# Reading a minibinder's interface with a RelE/ParE family toxin

The target is a bacterial RelE/ParE family toxin from a type II toxin-antitoxin system.

Target sequence: MRIFKTKDFDKDASGNGVPDNALVEAARRAEAGLLDAELGKFLIKQRIARTRSGRSRGFRAIAVFRKNDLAVFVHLFGKNEKSSLSPAEEGTFREAAKIIAALPQDKIAALVAAGEWIEVEQ

The site follows the target helix from P87 to I100, taking in nearby V74, H75, L103 and L111, and the acidic D8 and D12. Our 72-residue helical minibinder meets it mainly through helices 1 and 2.

Starting binder: ESKAKKVLKKFFLGLDFKKFLNFMRKLEKIKDNKEKVREEIRKFFKKYAKKLGLDESEEEAFVEAIEKLLNQ

A model of the two together, with the target as the first chain:
């Protein structure tokens, strides 16, 4: 499975000290069927564990997720931010997830080449 | 692929989701004023359309797409 960040997710993650290996861990849990929340087809909300115990408040993120294919991290909630979405916000992410999950590989490669998406090394 | 989906695709792939989410939140606060909602949608489209390779012929498809997302 390939893992990506959008450019603006990367900026937010860097600013909050969220390393790539935390995103890899969150995506691996999703791949194993351990989803913190399913918001729709191809759309998950996943806890980003920081360091030690799972008890520690980590960040929460929205990712476009297709099993055996890709995870794209698109939104990072702030540390104290409510991570629930309104119906309109949820519908927006669902529509985005359908579009992103349907992208052919050449379009993904173009987004990476343009720096709009960043591939996360595993 | 519908006209609305093509326009949304450009926004979702070319604009920060945080900006789009904040835009949707602003619309929700005023959603009882349909005239003001449409004004804000057109303003948002005009702000970003050129950067995203869209022209004014695509504005109505965007307005309709956002209204649909807002009213679900």
């Amino acid at each position: 499975m390939r893992i990506f960040k959008t450019k603006d997710f990367d900026k937010d993650a860097s600013g909050n000290g969220v390393p790539d290996n935390a995103l890899v861990e969150a995506a691996r849990r999703a791949e194993a069927g351990l989803l913190d929340a399913e918001l729709g087809k191809f759309l998950i909300k996943q806890r980003i564990a920081r360091t030690r115990s799972g008890r520690s408040r980590g960040f929460r993120a929205i990712a476009v997720f297709r099993k055996n294919d890709l995870a794209v991290f698109v939104h990072l909630f702030g540390k104290n931010e409510k991570s629930s979405l309104s119906p309109a916000e949820e519908g927006t992410f669902r529509e985005a997830a359908k579009i992103i999950a349907a992208l052919p590989q050449d379009k993904i490669a173009a987004l990476v080449a343009a720096g709009e998406w960043i591939e996360v090394e595993q | 692929e519908s006209k609305a989906k093509k326009v949304l695709k450009k926004f979702f792939l070319g604009l920060d989701f945080k900006k789009f989410l904040n835009f949707m939140r602003k619309l929700e606060k005023i959603k009882d004023n349909k005239e003001k909602v449409r004004e804000e949608i057109r303003k948002f489209f005009k702000k970003y359309a050129k950067k995203l390779g869209l022209d004014e012929s695509e504005e109505e498809a965007f307005v309709e797409a956002i209204e649909k997302l807002l009213n679900q």

All structures and binding effects here are computed predictions, not laboratory measurements. Each variant is compared with the reference, the best design so far.

1. The binder with M24V is predicted to bind about as avidly as the reference. In helix 2, methionine only grazes target A88 and T92, while valine rests against A88 and E89. The shift seems to buy nothing, so M24 stays.

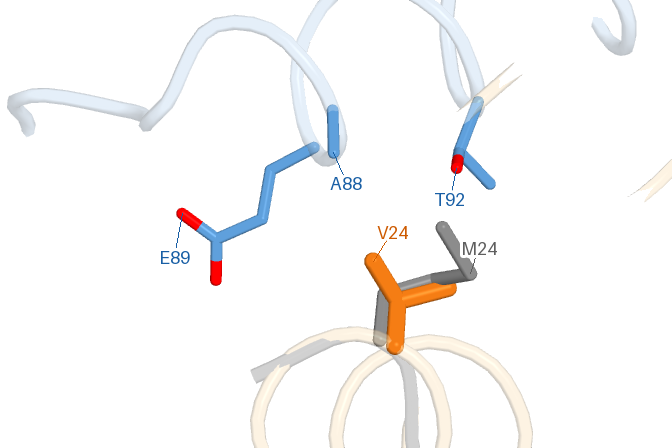
M24V beside target A88, E89 and T92, with the old side chain gray, the new one orange and target residues blue. Throughout, dashed lines are the polar contacts of just the one model drawn; only those that persist from model to model count as bonds in the text.

2. F17H/L21I/E28A is expected to weaken the complex greatly. In the reference, these helix 2 residues cover target V74, F93 and A96 (F17), touch H75, E89 and F93 (L21), and hydrogen-bond to S86 (E28). The variant cannot be placed reliably, and no single mutation can be blamed.

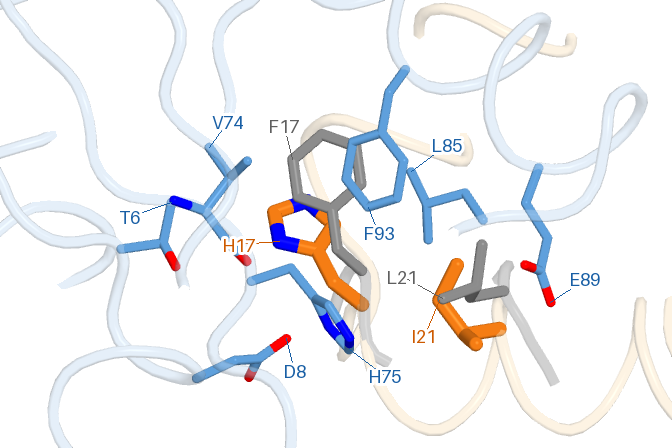
F17H and L21I near target V74, H75, E89 and F93.

3. Predicted binding strength for L21Y/R25I/L69F is far lower than for the reference. Its placement is uncertain too. Isoleucine cannot keep R25's salt bridges to target E81 and E89, and larger rings may crowd the spots where L21 meets target F93 and helix 4's L69 meets T92.

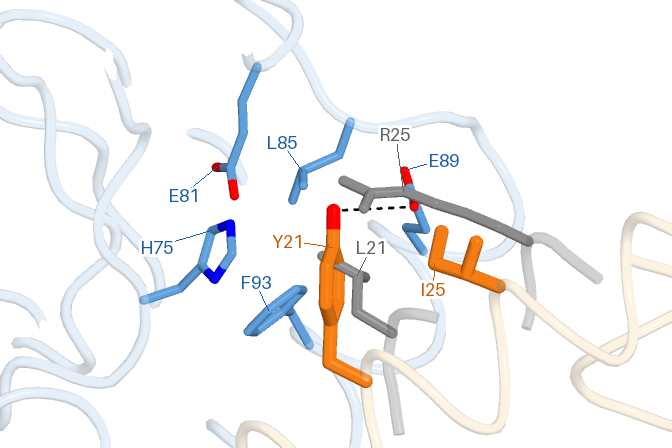
L21Y and R25I near target H75, E81, E89 and F93.

4. The binder with N22R should bind more avidly, by prediction, and becomes the reference. Neither side chain at this helix 2 position keeps steady contact with the target. Binder E28 no longer sits near the like-charged target E89, which may help, but direct contacts offer no explanation.

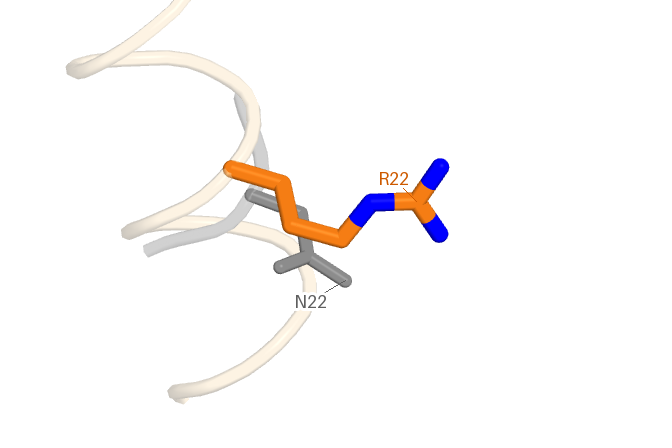
N22R, with no target residue close enough to draw.

5. D16P/N33D is expected to strengthen the complex, and both mutations carry forward. Binder D16, in the loop before helix 2, puts a negative charge beside target D8. Proline keeps the contact without the repulsion, while loop position 33 stays off the interface. Charge relief is a plausible reason, though neither mutation is tested alone.

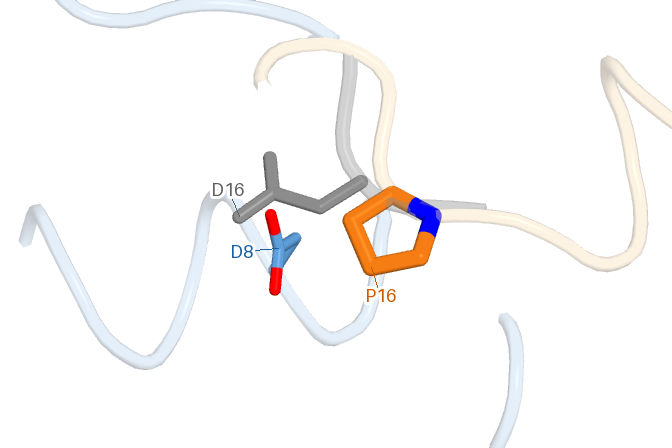
D16P next to target D8.

6. Binding strength for L13Y is predicted to fall far below the reference. This helix 1 leucine nestles against target L103 and L111. Tyrosine keeps L111 but trades L103 for K107, and binder K5 loses target I99. The larger, polar-tipped ring probably fits this greasy patch poorly.

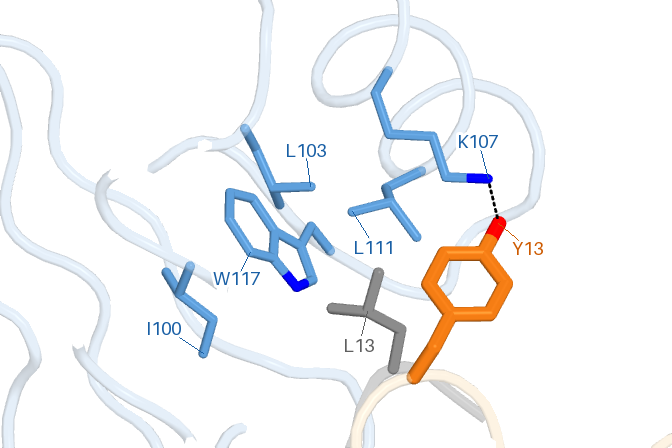
L13Y among target L103, K107 and L111.

7. The binder with F20Y/R25Y/L69Y is predicted to bind much less avidly. Y69 adds a hydrogen bond to target E95, but the ring at binder position 20 moves from target T92 to F93, and Y25 only brushes E89, where arginine made a salt bridge. The new bond evidently fails to compensate.

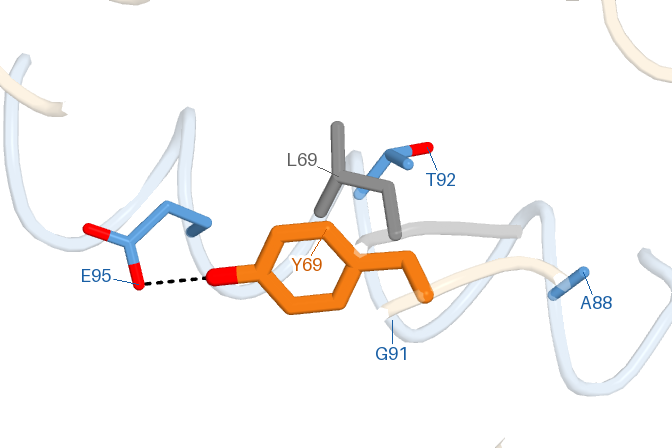
L69Y beside target A88, G91, T92 and E95.

8. K18H/E28R is expected to weaken the complex sharply, and no reliable binding mode emerges. In helix 2, K18 pairs with target D12, while E28 hydrogen-bonds to target S86 and the A88 backbone. Histidine is mostly neutral, and arginine cannot accept hydrogen bonds as glutamate does, so either could be responsible.

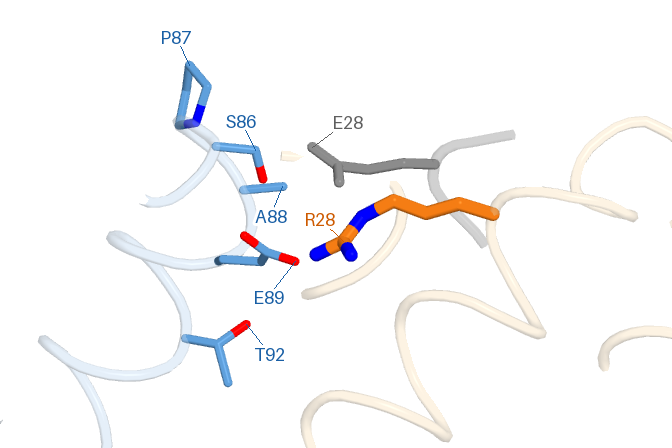
E28R near target S86, A88 and E89.

9. Computed binding strength for F12L is lower than for the reference. The helix 1 phenylalanine spans target T92, E95, A96 and I99, whereas leucine reaches only E95 and A96. Binder L13 picks up I99, but the lost coverage apparently matters more in this setting.

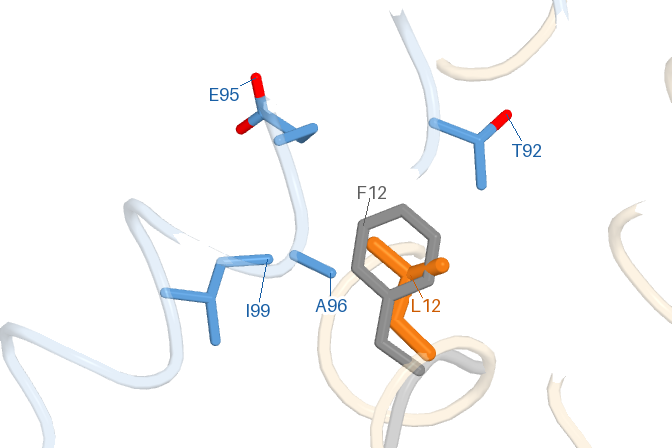
F12L against target T92, E95, A96 and I99.

10. The binder with F17K/K18I/L21Q is predicted to bind far less avidly, and its position on the target is uncertain. Charged and polar side chains replace the hydrophobic pair facing target F93, and the salt bridge to target D12 loses its lysine. Any of these could be costly.

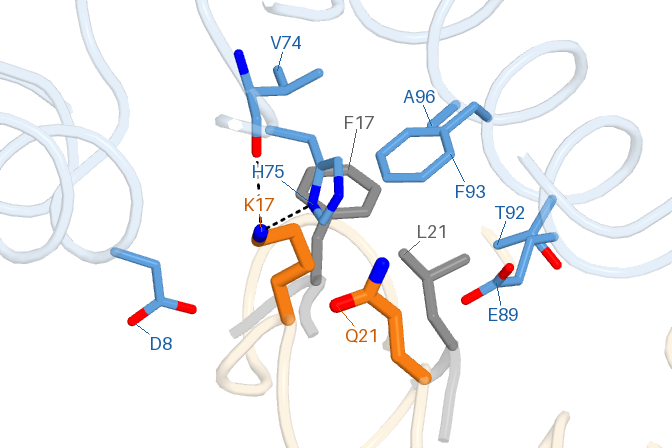
F17K and L21Q near target V74, H75, F93 and A96.

11. R25M is expected to weaken the complex. Methionine still lies against target E89 and also reaches S86, but it cannot form arginine's salt bridge. This single mutation suggests that positive charge matters here beyond simply filling space.

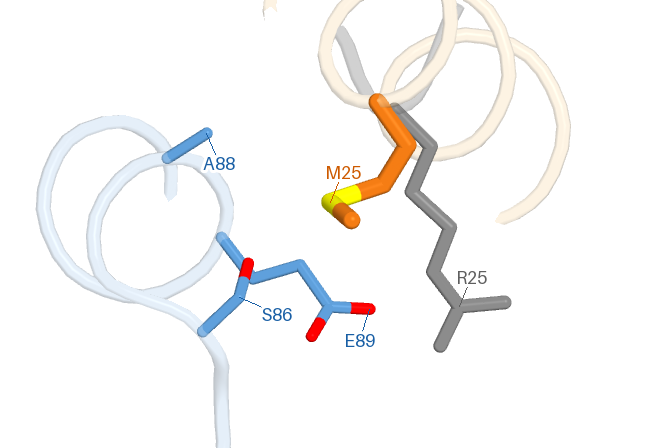
R25M beside target S86, A88 and E89.

12. Predicted binding strength for K18L is far below the reference. Leucine touches target H75 but gives up the salt bridge with target D12, and binder L13 loses its contact with L111. A hydrophobic contact seems a poor substitute for charge pairing at this acidic edge.

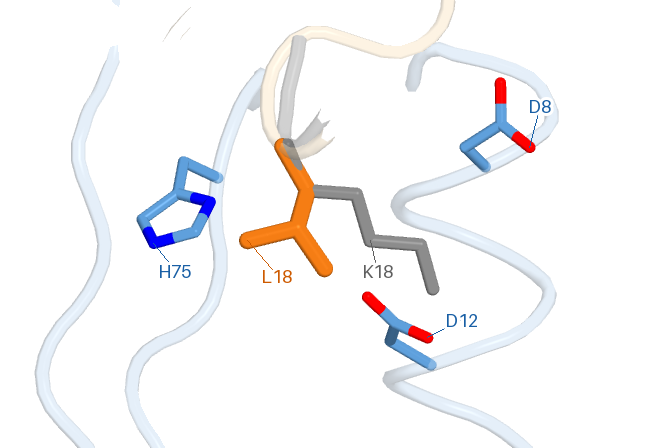
K18L near target D8, D12 and H75.

13. The binder with L8I/F12W/L69M should bind much less avidly, according to the prediction. In helix 1, position 8 remains marginal, while tryptophan gains target F93 and loses E95 and I99. M69 keeps target T92. The bulky indole may displace helix 1, whose K5 and L13 also lose contacts, but its effect is not isolated.

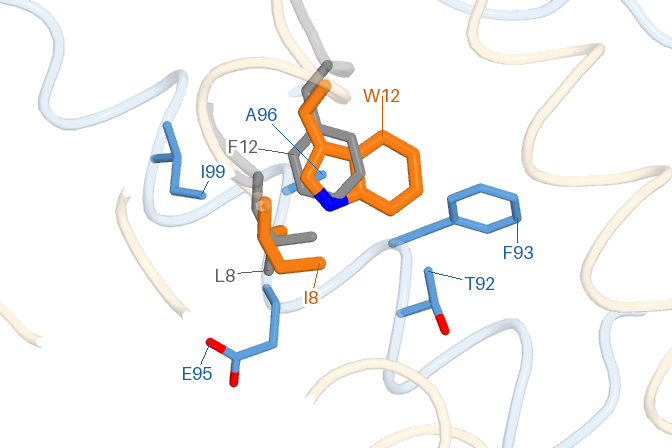
F12W and L8I along target T92, F93, E95, A96 and I99.

14. K9M/E28L is expected to weaken the complex substantially. In helix 1, methionine leans on target I99 just as lysine does. L28 still touches target A88 but cannot hydrogen-bond to its backbone or to S86, making that the likelier cause, though the two mutations are not separated.

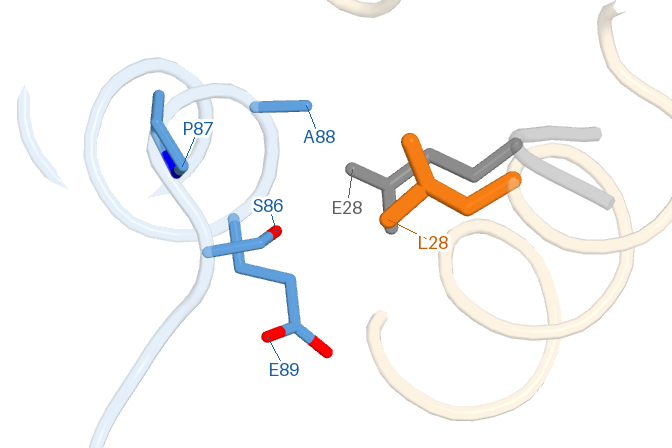
E28L by target S86, P87, A88 and E89.

15. Predicted binding strength for F12L/G14Y/F17M is higher than for the reference, and all three mutations carry forward. At the end of helix 1, where glycine made no steady contact, Y14 hydrogen-bonds to target K107 and lies against L111 and E116. M17 keeps target F93 while giving up V74 and A96, and both it and K18 gain backbone hydrogen bonds to target D8. L12 again covers just E95 and A96. Since F12L alone fared worse, the gain probably comes from the other mutations or from the combination.

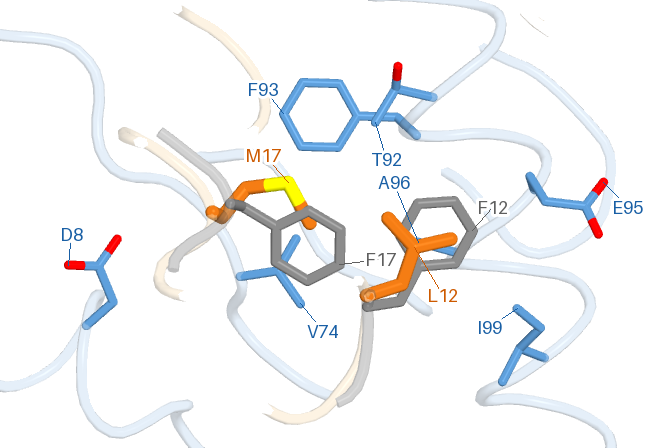
F17M and F12L near target D8, V74, F93, E95 and A96.

16. The binder with L12T/K18I/L69R is predicted to bind far less avidly. R69 gains a salt bridge to target E95 and a hydrogen bond to T92, while T12 trades E95 for I99. But I18 touches only target H75, losing the links to D8 and D12. That echoes K18L and may account for much of the drop.

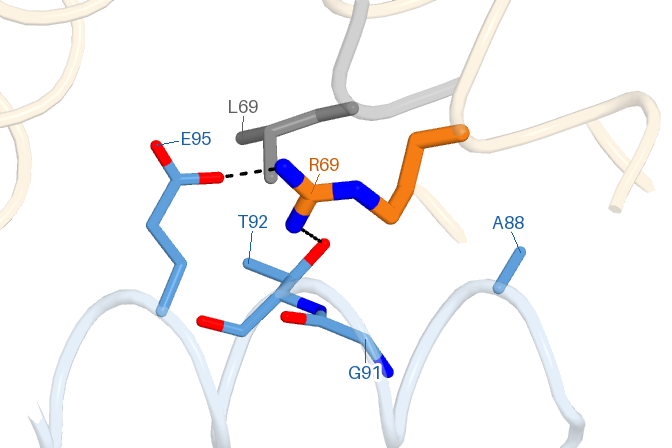
L69R beside target A88, G91, T92 and E95.

17. L13I/F20L/L21M is expected to weaken the complex. I13 swaps target L103 for L111, L20 keeps T92, and M21 loses T92. The backbone hydrogen bonds from binder M17 and K18 to target D8 also disappear, suggesting that even conservative changes can together disturb the fit.

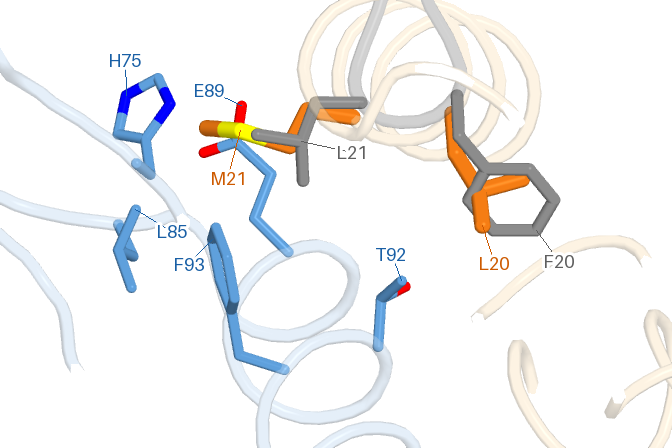
L21M and F20L near target H75, E89, T92 and F93.

18. Computed binding strength for L13E/K18M/E28R is far lower than for the reference, and the model cannot settle on a placement. Glutamate brings charge to the position facing target I99 and L103, methionine cannot pair with target D12, and arginine replaces the hydrogen-bond acceptor by S86. Their separate costs are unknown.

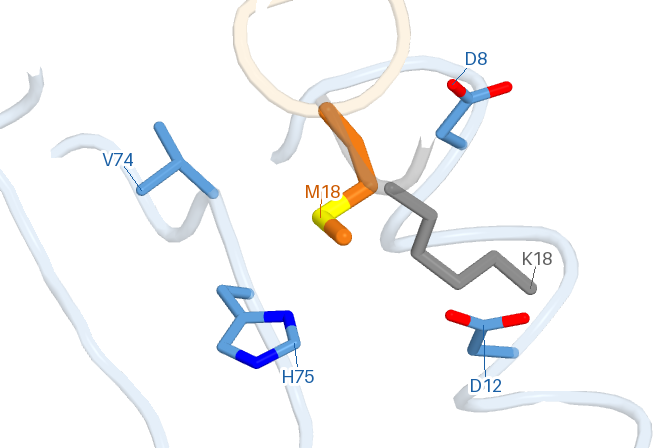
K18M near target D8, D12, V74 and H75.

The best design overall is variant 15, carrying F12L/G14Y/D16P/F17M/N22R/N33D. It is predicted to bind far better than the starting binder, with a confidently modelled interface.

Final binder: ESKAKKVLKKFLLYLPMKKFLRFMRKLEKIKDDKEKVREEIRKFFKKYAKKLGLDESEEEAFVEAIEKLLNQ

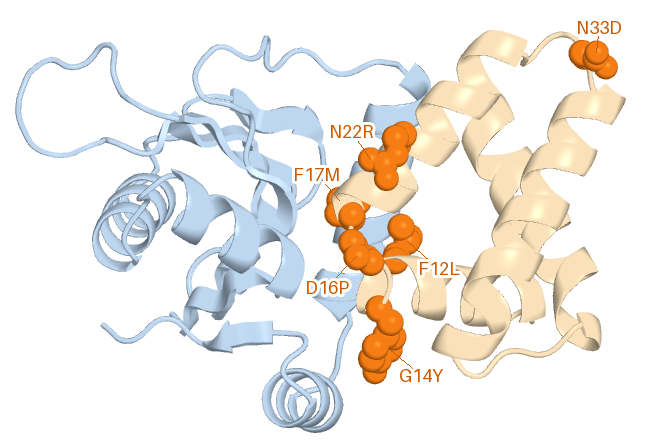
The final complex, with the target pale blue, the binder pale orange and side chains that differ from the start as orange spheres.

For this target, the predictions favor a hydrophobic center with matched polar edges. Binder L12, L13, M17, F20 and L21 cover the target's helical face from T92 to I99 and reach L103. Position 13 prefers leucine to tyrosine, and leucine at 12 appears in an improved design only alongside Y14 and M17. Y14 extends the interface to target K107, L111 and E116.

At the edges, the predictions favor positive side chains at binder 18 and 25, facing target D12 and E89, which single mutations support directly. Evidence from combined mutations points to glutamate at 28, by target S86 and A88, and uncharged proline at 16, beside target D8. R22 also helps, without steady contact.

The predictions argue against trading those salt bridges for hydrophobic contacts. More tentatively, they discourage charged or bulkier residues in the center. New polar bonds from binder position 69 do not rescue variants that lose contacts elsewhere.